# Side-chain replacements in a minibinder against FliW

This site on the flagellar assembly factor FliW mixes aromatic and aliphatic side chains with polar and charged ones, many of them on loops. A binder must cover the nonpolar surface without burying polar groups that lack a partner, and must keep its own fold while doing so.

Target sequence: MEIQTQYFGNISCSENELIHFSDGLFGFTHLKNYVPLAFQDNSDALICLQSVEDFHVSFILMNPFQLYADYAPVLSEEDRKFLNVSQDEDGISYYVICVIHDSMDQSTVNLKCPIAVNVENREARQVILDNPLYQFRHLIKDFVKKGD

Starting minibinder, 94 residues: MSNEERKKKIALVRMLPLFLTALIENNEEGVEEVMEIFENGEVEKYIYDDYPEYPEYPEYPEYYPLYNGEYLDRISYEEVKEQVLEYGRRFLGR

Predicted complex (target, then binder):
């Protein structure tokens, strides 16, 4: 299929490249199918999650472990059943939505509500973690190495 | 604002994910490459001919596109460019 994207122009993608959200994302529950697109060929630190149903809608996702190595998401039993994964959560990839500002000092990441993807069947769910250390808005600059 | 000015602002803002990627990866060479694109005015290579119209979306933090119509009207091309260049210089210790 051919789709329009916000960052990559018109692209061709196949159905096996899609990630499916049967409940959609928070605030966009009617949009179920997204294509993940890397901004750089050799990096998945940031990816564009582009809706194939509404080209005006995309999300910037971050690999949370690359930003914060001690990130420790734990899925609830309900979320594990929804994603059809075992108790050890083997086969889950995590991504977090980030908000990029024109002032990099203000860019944030949502560590509280990661996107969990079953890598075998590409079914995904945005979940809410119970860990009180994780917030909806963490400043990205607090994790990035500073130069002097 | 002219259509040409809007396209330049869109291209500038679309470079922000590339810049942030380089920062996250602690990739000094990548930071320099993005800064060079801004300094040389090469941001136009990230402009596509068919830009979408932006519908009204909720202003919830997990909700994006980055550059809805109100955002583009509010920002200055030169100010965004200068903020990226200044952040890059500080990151590189310059």
């Amino acid at each position: 299929m051919e789709i329009q994207t916000q960052y990559f122009g018109n692209i061709s993608c196949s159905e096996n490249e899609l990630i499916h959200f049967s409940d959609g994302l928070f605030g966009f529950t009617h949009l179920k199918n997204y294509v993940p697109l890397a901004f750089q060929d050799n990096s998945d630190a940031l990816i564009c999650l582009q809706s194939v149903e509404d080209f005006h809608v995309s999300f910037i996702l971050m690999n949370p472990f690359q930003l914060y190595a001690d990130y420790a998401p734990v899925l609830s039993e309900e979320d594990r059943k929804f994603l059809n994964v075992s108790q050890d959560e083997d086969g889950i990839s995590y991504y977090v939505i980030c908000v990029i500002h024109d002032s990099m000092d203000q860019s944030t990441v949502n560590l509280k509500c990661p996107i969990a993807v079953n890598v075998e069947n590409r079914e995904a769910r945005q979940v809410i973690l119970d860990n009180p250390l994780y917030q909806f808005r963490h400043l990205i600059k607090d994790f990035v190495k500073k130069g002097d | 604002m002219s259509n040409e000015e809007r396209k330049k602002k869109i291209a500038l803002v679309r470079m922000l994910p590339l810049f942030l990627t380089a920062l996250i990866e602690n990739n000094e060479e990548g930071v320099e490459e993005v800064m060079e694109i801004f300094e040389n005015g090469e941001v136009e290579k990230y402009i596509y001919d068919d830009y979408p119209e932006y519908p009204e979306y909720p202003e919830y933090p997990e909700y994006y596109p980055l550059y809805n119509g109100e955002y583009l009207d509010r920002i200055s091309y030169e100010e965004v460019k200068e903020q990226v260049l200044e952040y890059g210089r500080r990151f590189l210790g310059r």

Every structure and binding effect described here is computed, not measured. Each mutant is made from, and compared with, the working design, meaning the best design up to that point.

## 1. D50Y

D50Y reads as a predicted loss for binding. The binder's Asp50 lies in a long loop and has no steady contact with FliW. The tyrosine mutant cannot be placed reliably on the target, so contacts do not explain the loss. The starting design is kept.

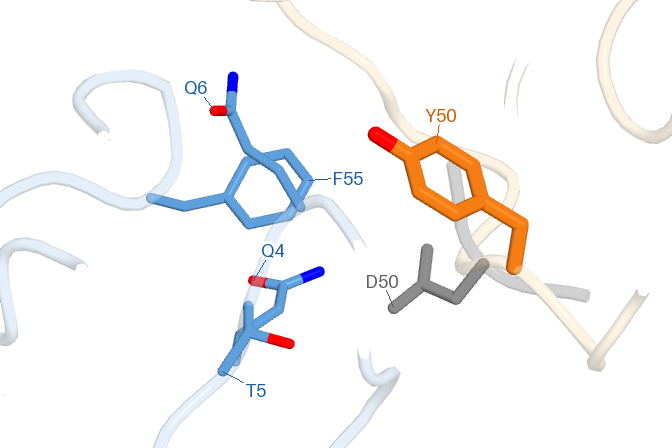
D50Y is shown with the old side chain in gray, the new one in orange, and target residues Gln4, Thr5, Gln6 and Phe55 in blue. In every panel, a dashed line is a polar contact in that particular model; the description keeps to bonds found in a majority of the models.

## 2. P61K and E62V

Between the working design and the P61K/E62V mutant, neither is predicted to be the better binder. In the binder's loop, Pro61 rests against target Arg137 and Glu62 hydrogen-bonds to target Asn110. Neither Lys61 nor Val62 keeps a lasting contact, which suggests that these interactions contribute little in the starting design. The pair is not adopted.

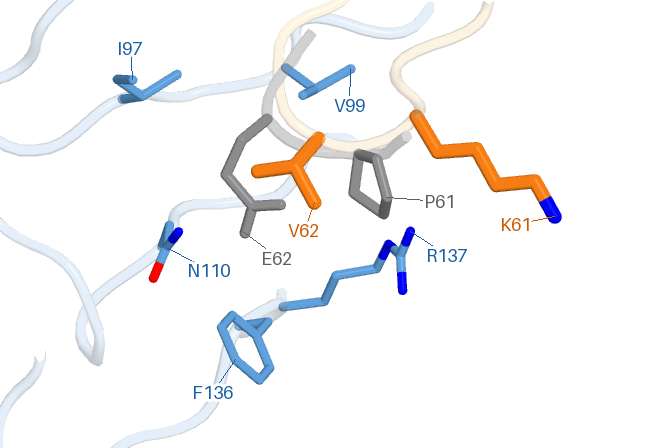
P61K and E62V are shown with target Ile97, Val99, Asn110, Phe136 and Arg137.

## 3. T21I

Predicted affinity after T21I stands above that of the working design. Thr21, on binder helix 1, only grazes target Gln40, Ser43, Ala45 and Leu46, whereas Ile21 packs against Gln40, Ala45 and Leu46. Isoleucine keeps the β-branching of threonine but trades its hydroxyl for more hydrocarbon, which probably suits the nonpolar alanine and leucine.

Elsewhere, binder Tyr60 meets target Gly27 and binder Arg90 forms a salt bridge with target Asp105, while binder Tyr63 leaves target Phe28. T21I is carried forward.

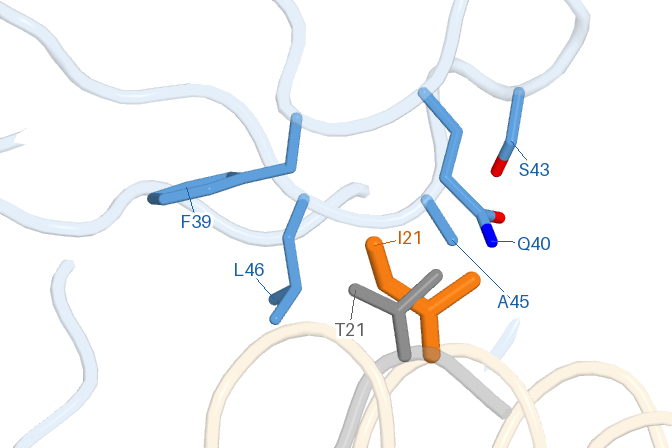
T21I is shown with target Phe39, Gln40, Ser43, Ala45 and Leu46.

## 4. L18V and I24N

Following L18V and I24N, computed affinity decreases sharply relative to the working design. On binder helix 1, Leu18 covers target Phe39 and Gln40, and Ile24 covers target Leu46, Met62 and Gln66. The mutant yields no trustworthy bound model. Shortening one side chain and making the other polar plausibly erodes the helix's hydrophobic face, though the two effects cannot be separated. Both are discarded.

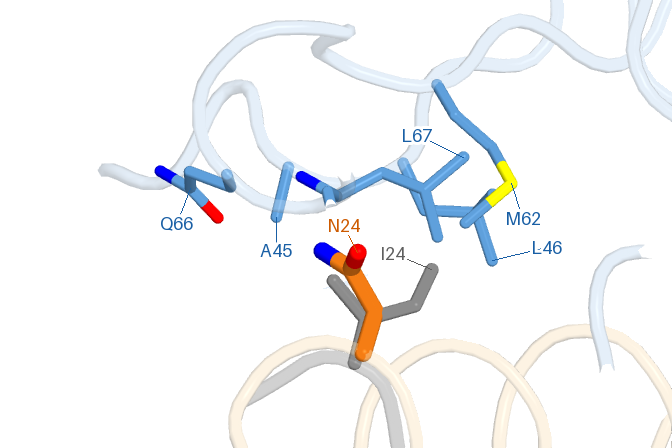
I24N is shown with target Ala45, Leu46, Met62, Gln66 and Leu67.

## 5. L16Y and Y63M

Introducing L16Y and Y63M greatly lowers the binder's predicted affinity. Leu16 on binder helix 1 touches target Ile100. Tyr16 keeps that contact, reaches target Met104 and hydrogen-bonds to the target backbone at His101 and Met104. In the binder's loop, Tyr63 lies against target Phe59 and Ile97, but Met63 only brushes target Val99 and Arg137.

Binder Pro17 also loses target Ile100, among other rearrangements. The new hydrogen bonds may fail to repay the lost packing, but either replacement could be responsible. Neither is kept.

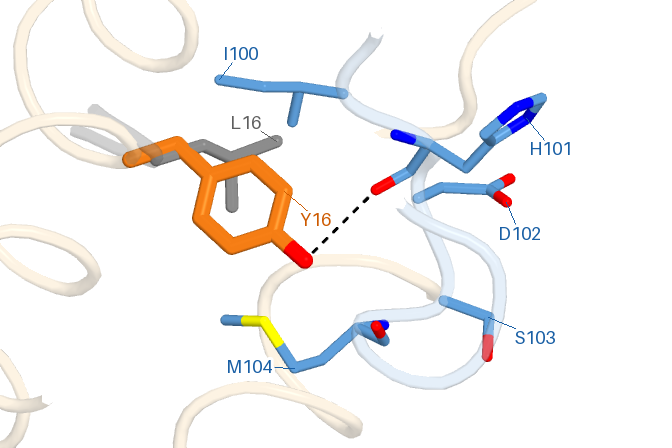
L16Y is shown with the target segment from Ile100 to Met104.

## 6. Y54R and E62Q

With Y54R and E62Q, modelled binding worsens. In the binder's loop, Tyr54 has no stable partner and Arg54 scarcely reaches target His56. Binder Glu62 now packs against target Val99 and forms a salt bridge with target Arg137, and neutral Gln62 does neither. Losing these contacts is a possible cause, although it is not tested alone. The working design stands.

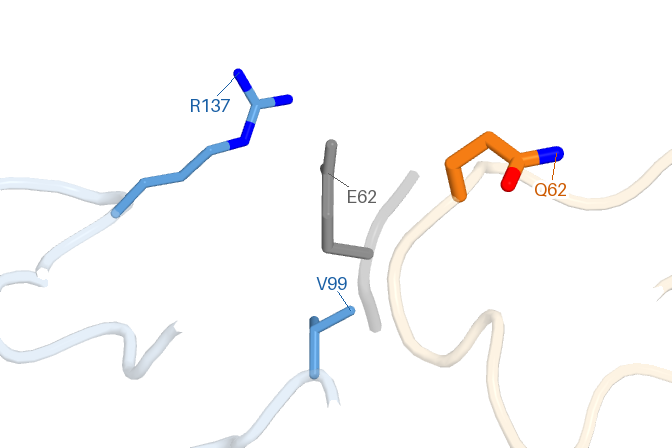
E62Q is shown with target Val99 and Arg137.

## 7. I24N, E25F and F91Y

Together, I24N, E25F and F91Y amount to a large predicted loss for binding. Binder Ile24 sits against target Leu46, Met62 and Gln66, and binder Glu25 hydrogen-bonds to target Ser43. Phe91, on binder helix 5, contacts target Val144 and Lys145.

No dependable pose emerges for the mutant, which is dropped. Asn24 appears in both heavy losses that lack a pose, casting suspicion on a polar group there, but Phe25 also removes a hydrogen-bonding side chain.

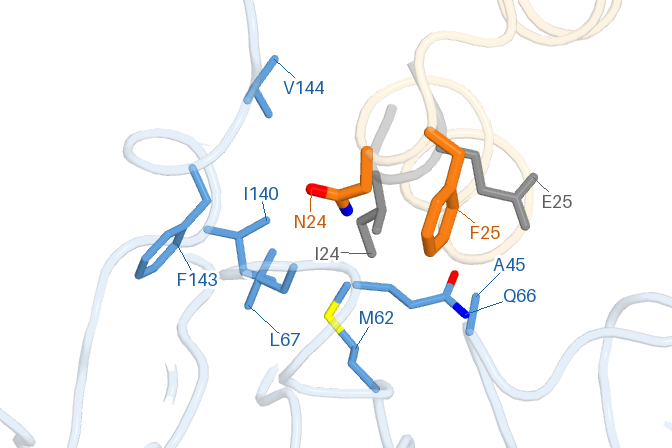
I24N and E25F are shown with target residues including Ala45, Met62, Gln66 and Leu67.

## 8. P65E

Of the working design and the P65E mutant, the better predicted binder is the working design. Pro65 in the binder's loop makes only glancing contact with target Gln6, His56 and Ser58, while Glu65 forms a salt bridge with target Arg137. Binder Tyr51 gains target Tyr7 and Gly9, and binder Tyr60 loses target Gly27. Proline restricts the backbone, and that restraint may be worth more than the new ion pair. Pro65 stays.

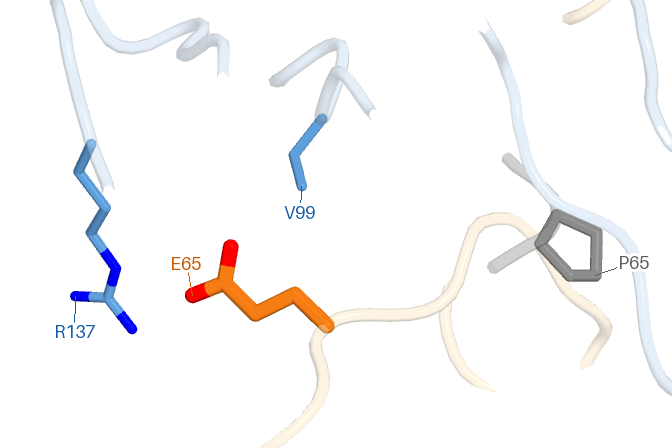
P65E is shown with target Val99 and Arg137, the old binder superposed on the new pose.

## 9. L20M

Computed affinity after L20M is about level with that of the working design. At this helix 1 position, leucine and methionine both contact target Leu46, Ile100, Met104 and Ile140, so the patch appears to accept either hydrophobic chain. The salt bridge from binder Glu62 to target Arg137 disappears without evident cost, as does the contact of binder Tyr60 with target Gly27, arguing that neither is essential. Leu20 is retained.

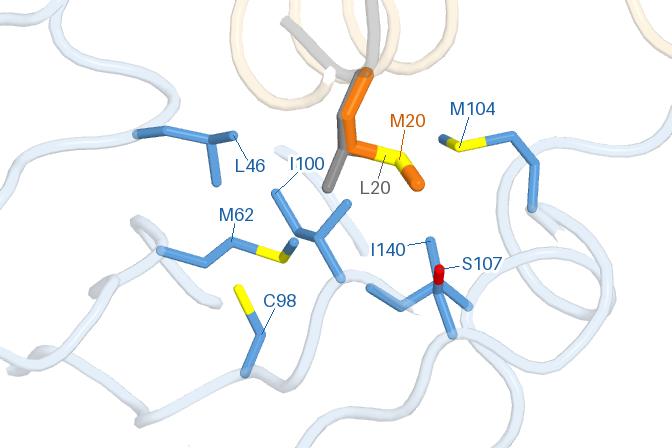
L20M is shown with target residues including Leu46, Ile100, Met104 and Ile140.

## 10. D50E, E62D and Y63W

Following D50E, E62D and Y63W, predicted affinity decreases. All three lie in the binder's loop. Glu50 hydrogen-bonds to target Asn10, which Asp50 hardly reaches. The shorter Asp62 keeps the salt bridge to target Arg137 but loses target Val99, and Trp63 contacts target Phe26 in place of Phe59 and Ile97. Binder Leu20 also parts from target Met104. Disturbed nonpolar packing may outweigh the added hydrogen bond, and the set is not adopted.

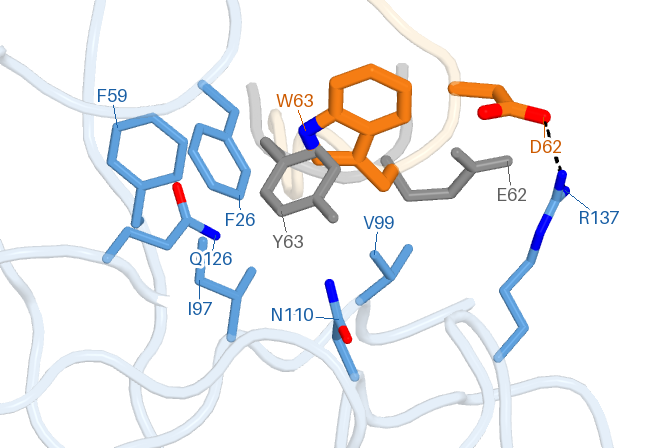
E62D and Y63W are shown with target residues including Phe26, Phe59, Ile97, Val99 and Arg137.

## 11. P65Y and Q83W

Introducing P65Y and Q83W lowers modelled affinity by a wide margin. Binder Tyr65, like the proline before it, has only marginal contact, now with target Val99. On binder helix 5, Gln83 meets target Ser103, whereas Trp83 meets target Met104.

The whole pose shifts, separating binder Pro17 from target Ile100 and binder Pro55 from target His56. Either the bulky indole or the loss of proline's rigidity could be the cause. Both replacements are set aside.

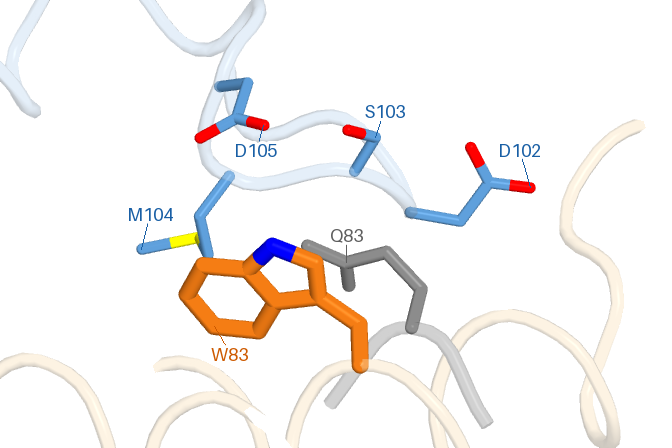
Q83W is shown with target Asp102, Ser103, Met104 and Asp105.

## 12. P17F and L66E

With P17F and L66E, predicted binding improves. Pro17 on binder helix 1 contacts target Tyr7, Phe39 and Ile100. Phe17 keeps the latter two and extends to the target's strand residues Leu46 and Ile60. In the binder's loop, Leu66 rests on target Tyr7 and Ile100, while Glu66 finds no steady partner.

Helix 1 contacts are redistributed: binder Ile10 and Val13 gain target Tyr7, binder Arg14 moves from target Tyr7 to Phe8, and binder Leu16 and Leu20 lose target Ile100 and Ile140, respectively. The phenyl ring probably fills the hydrophobic surface better, and removing proline restores a backbone NH to the helix, although P17F is not tested alone. Both are carried forward.

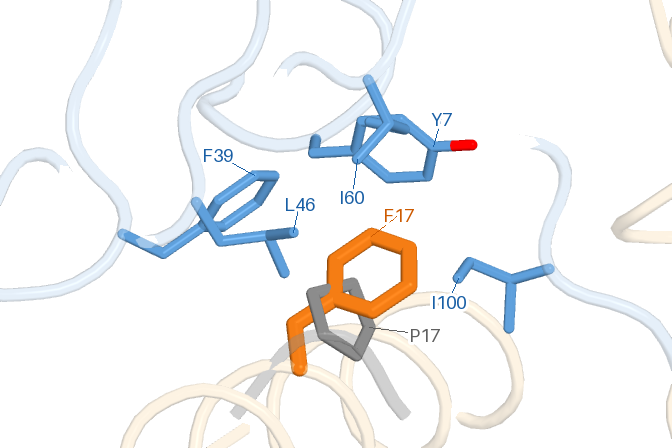
P17F is shown with target Tyr7, Phe39, Leu46, Ile60 and Ile100.

## 13. I24L and P52A

Neither the I24L/P52A mutant nor the working design is clearly the better predicted binder. Binder Ile24 now contacts target Met62, Gln66 and Leu67, and Leu24 preserves the two nonpolar partners. In the binder's loop, Ala52 merely skims target Gln4 and Asn10, against which Pro52 packs. Side-chain branching at position 24 seems to matter little. The working design is unchanged.

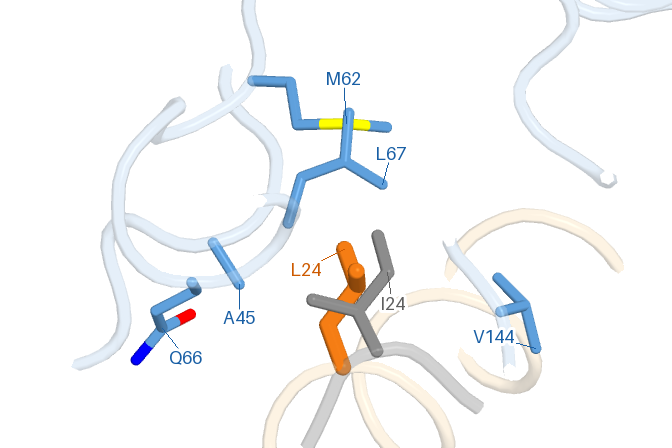
I24L is shown with target Ala45, Met62, Gln66, Leu67 and Val144.

## 14. I24V

I24V appears to be a non-event for predicted binding. The binder's smaller Val24 loses target Met62 but retains Gln66 and Leu67, and binder Glu25 picks up a contact with target Gln66. Isoleucine, leucine and valine all seem acceptable, suggesting that aliphatic character matters more here than exact size. Ile24 remains.

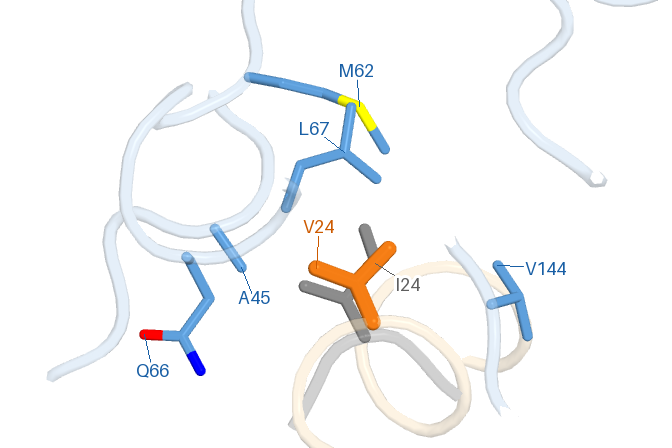
I24V is shown with target Ala45, Met62, Gln66, Leu67 and Val144.

## 15. P58A, G69P and Y87W

Predicted affinity after P58A, G69P and Y87W stands above that of the working design. On binder helix 5, Tyr87 packs against target Met104 and hydrogen-bonds to target Asp105. Trp87 keeps both interactions and adds target Lys141, consistent with an indole offering a broader face while still donating a hydrogen bond.

In the binder's loop, Ala58 gives up proline's contact with target His56. Position 69, on binder helix 4, has no steady contact before or after. Binder Arg74 gains a salt bridge to target Asp102, and binder Leu16 and Phe17 gain target Met104 and Tyr7, respectively, though some other packing is lost. Trp87 is the most direct explanation, but its share is not isolated. All three are carried forward.

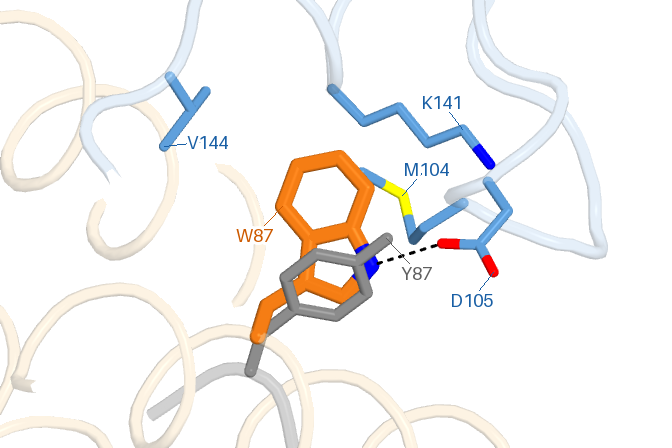
Y87W is shown with target Met104, Asp105, Lys141 and Val144.

## 16. Y63K

Following Y63K, computed affinity is roughly maintained. By this stage, Tyr63 in the binder's loop only brushes target His56, and Lys63 makes no persistent contact, so there is apparently little to lose. Tyr63 is kept.

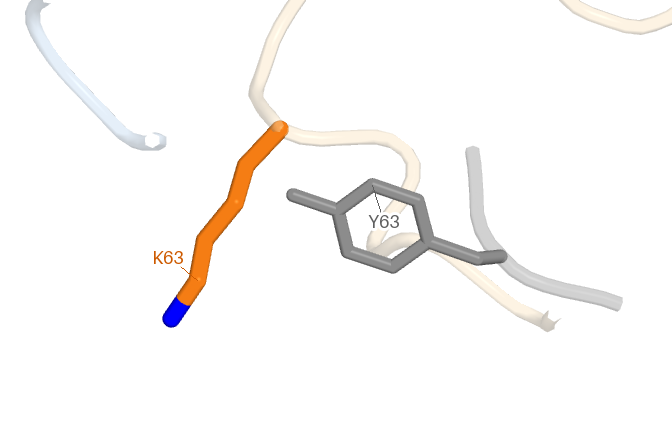
Y63K is shown with the old binder superposed on the new pose and no target residue near enough to draw.

## The final design and what FliW asks of a binder

The best design is mutant 15, which carries P17F, T21I, P58A, L66E, G69P and Y87W. Its interface is modelled with confidence, and it is predicted to bind far better than the starting design.

Final sequence: MSNEERKKKIALVRMLFLFLIALIENNEEGVEEVMEIFENGEVEKYIYDDYPEYPEYAEYPEYYPEYNPEYLDRISYEEVKEQVLEWGRRFLGR

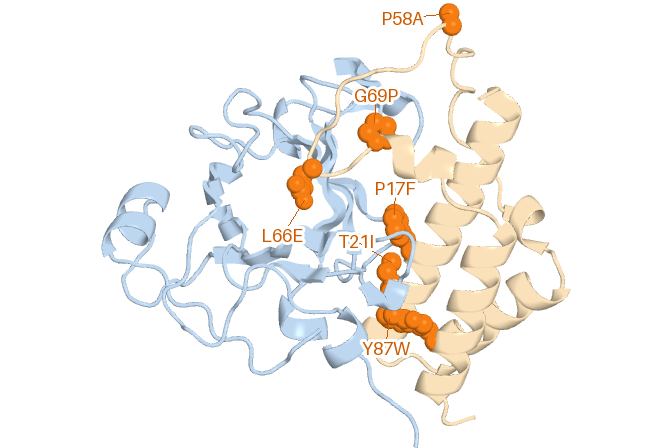
The final complex is shown with FliW in pale blue, the binder in pale orange, and side chains that differ from the start as orange spheres.

The predictions favor a continuous hydrophobic face on binder helix 1. It has an aromatic ring at position 17 against target Tyr7, Phe39, Leu46, Ile60 and Ile100, isoleucine at 21 against target Ala45 and Leu46, and an aliphatic residue at 24 beside target Met62 and Leu67. On helix 5, they favor a broad aromatic hydrogen-bond donor at position 87, spanning target Met104, Asp105 and Lys141. Of the adopted replacements, only T21I is supported in isolation. Polar contacts complete the modelled interface, including binder Glu25 with target Ser43 and binder Arg74 with target Asp102.

The predictions disfavor tyrosine at binder position 50, the tested replacements of Pro65, and the combinations containing Asn24, Tyr16 or Trp83. An added hydrogen bond or salt bridge is no assurance of progress: the predicted gains all accompany fuller nonpolar packing from the binder's helices.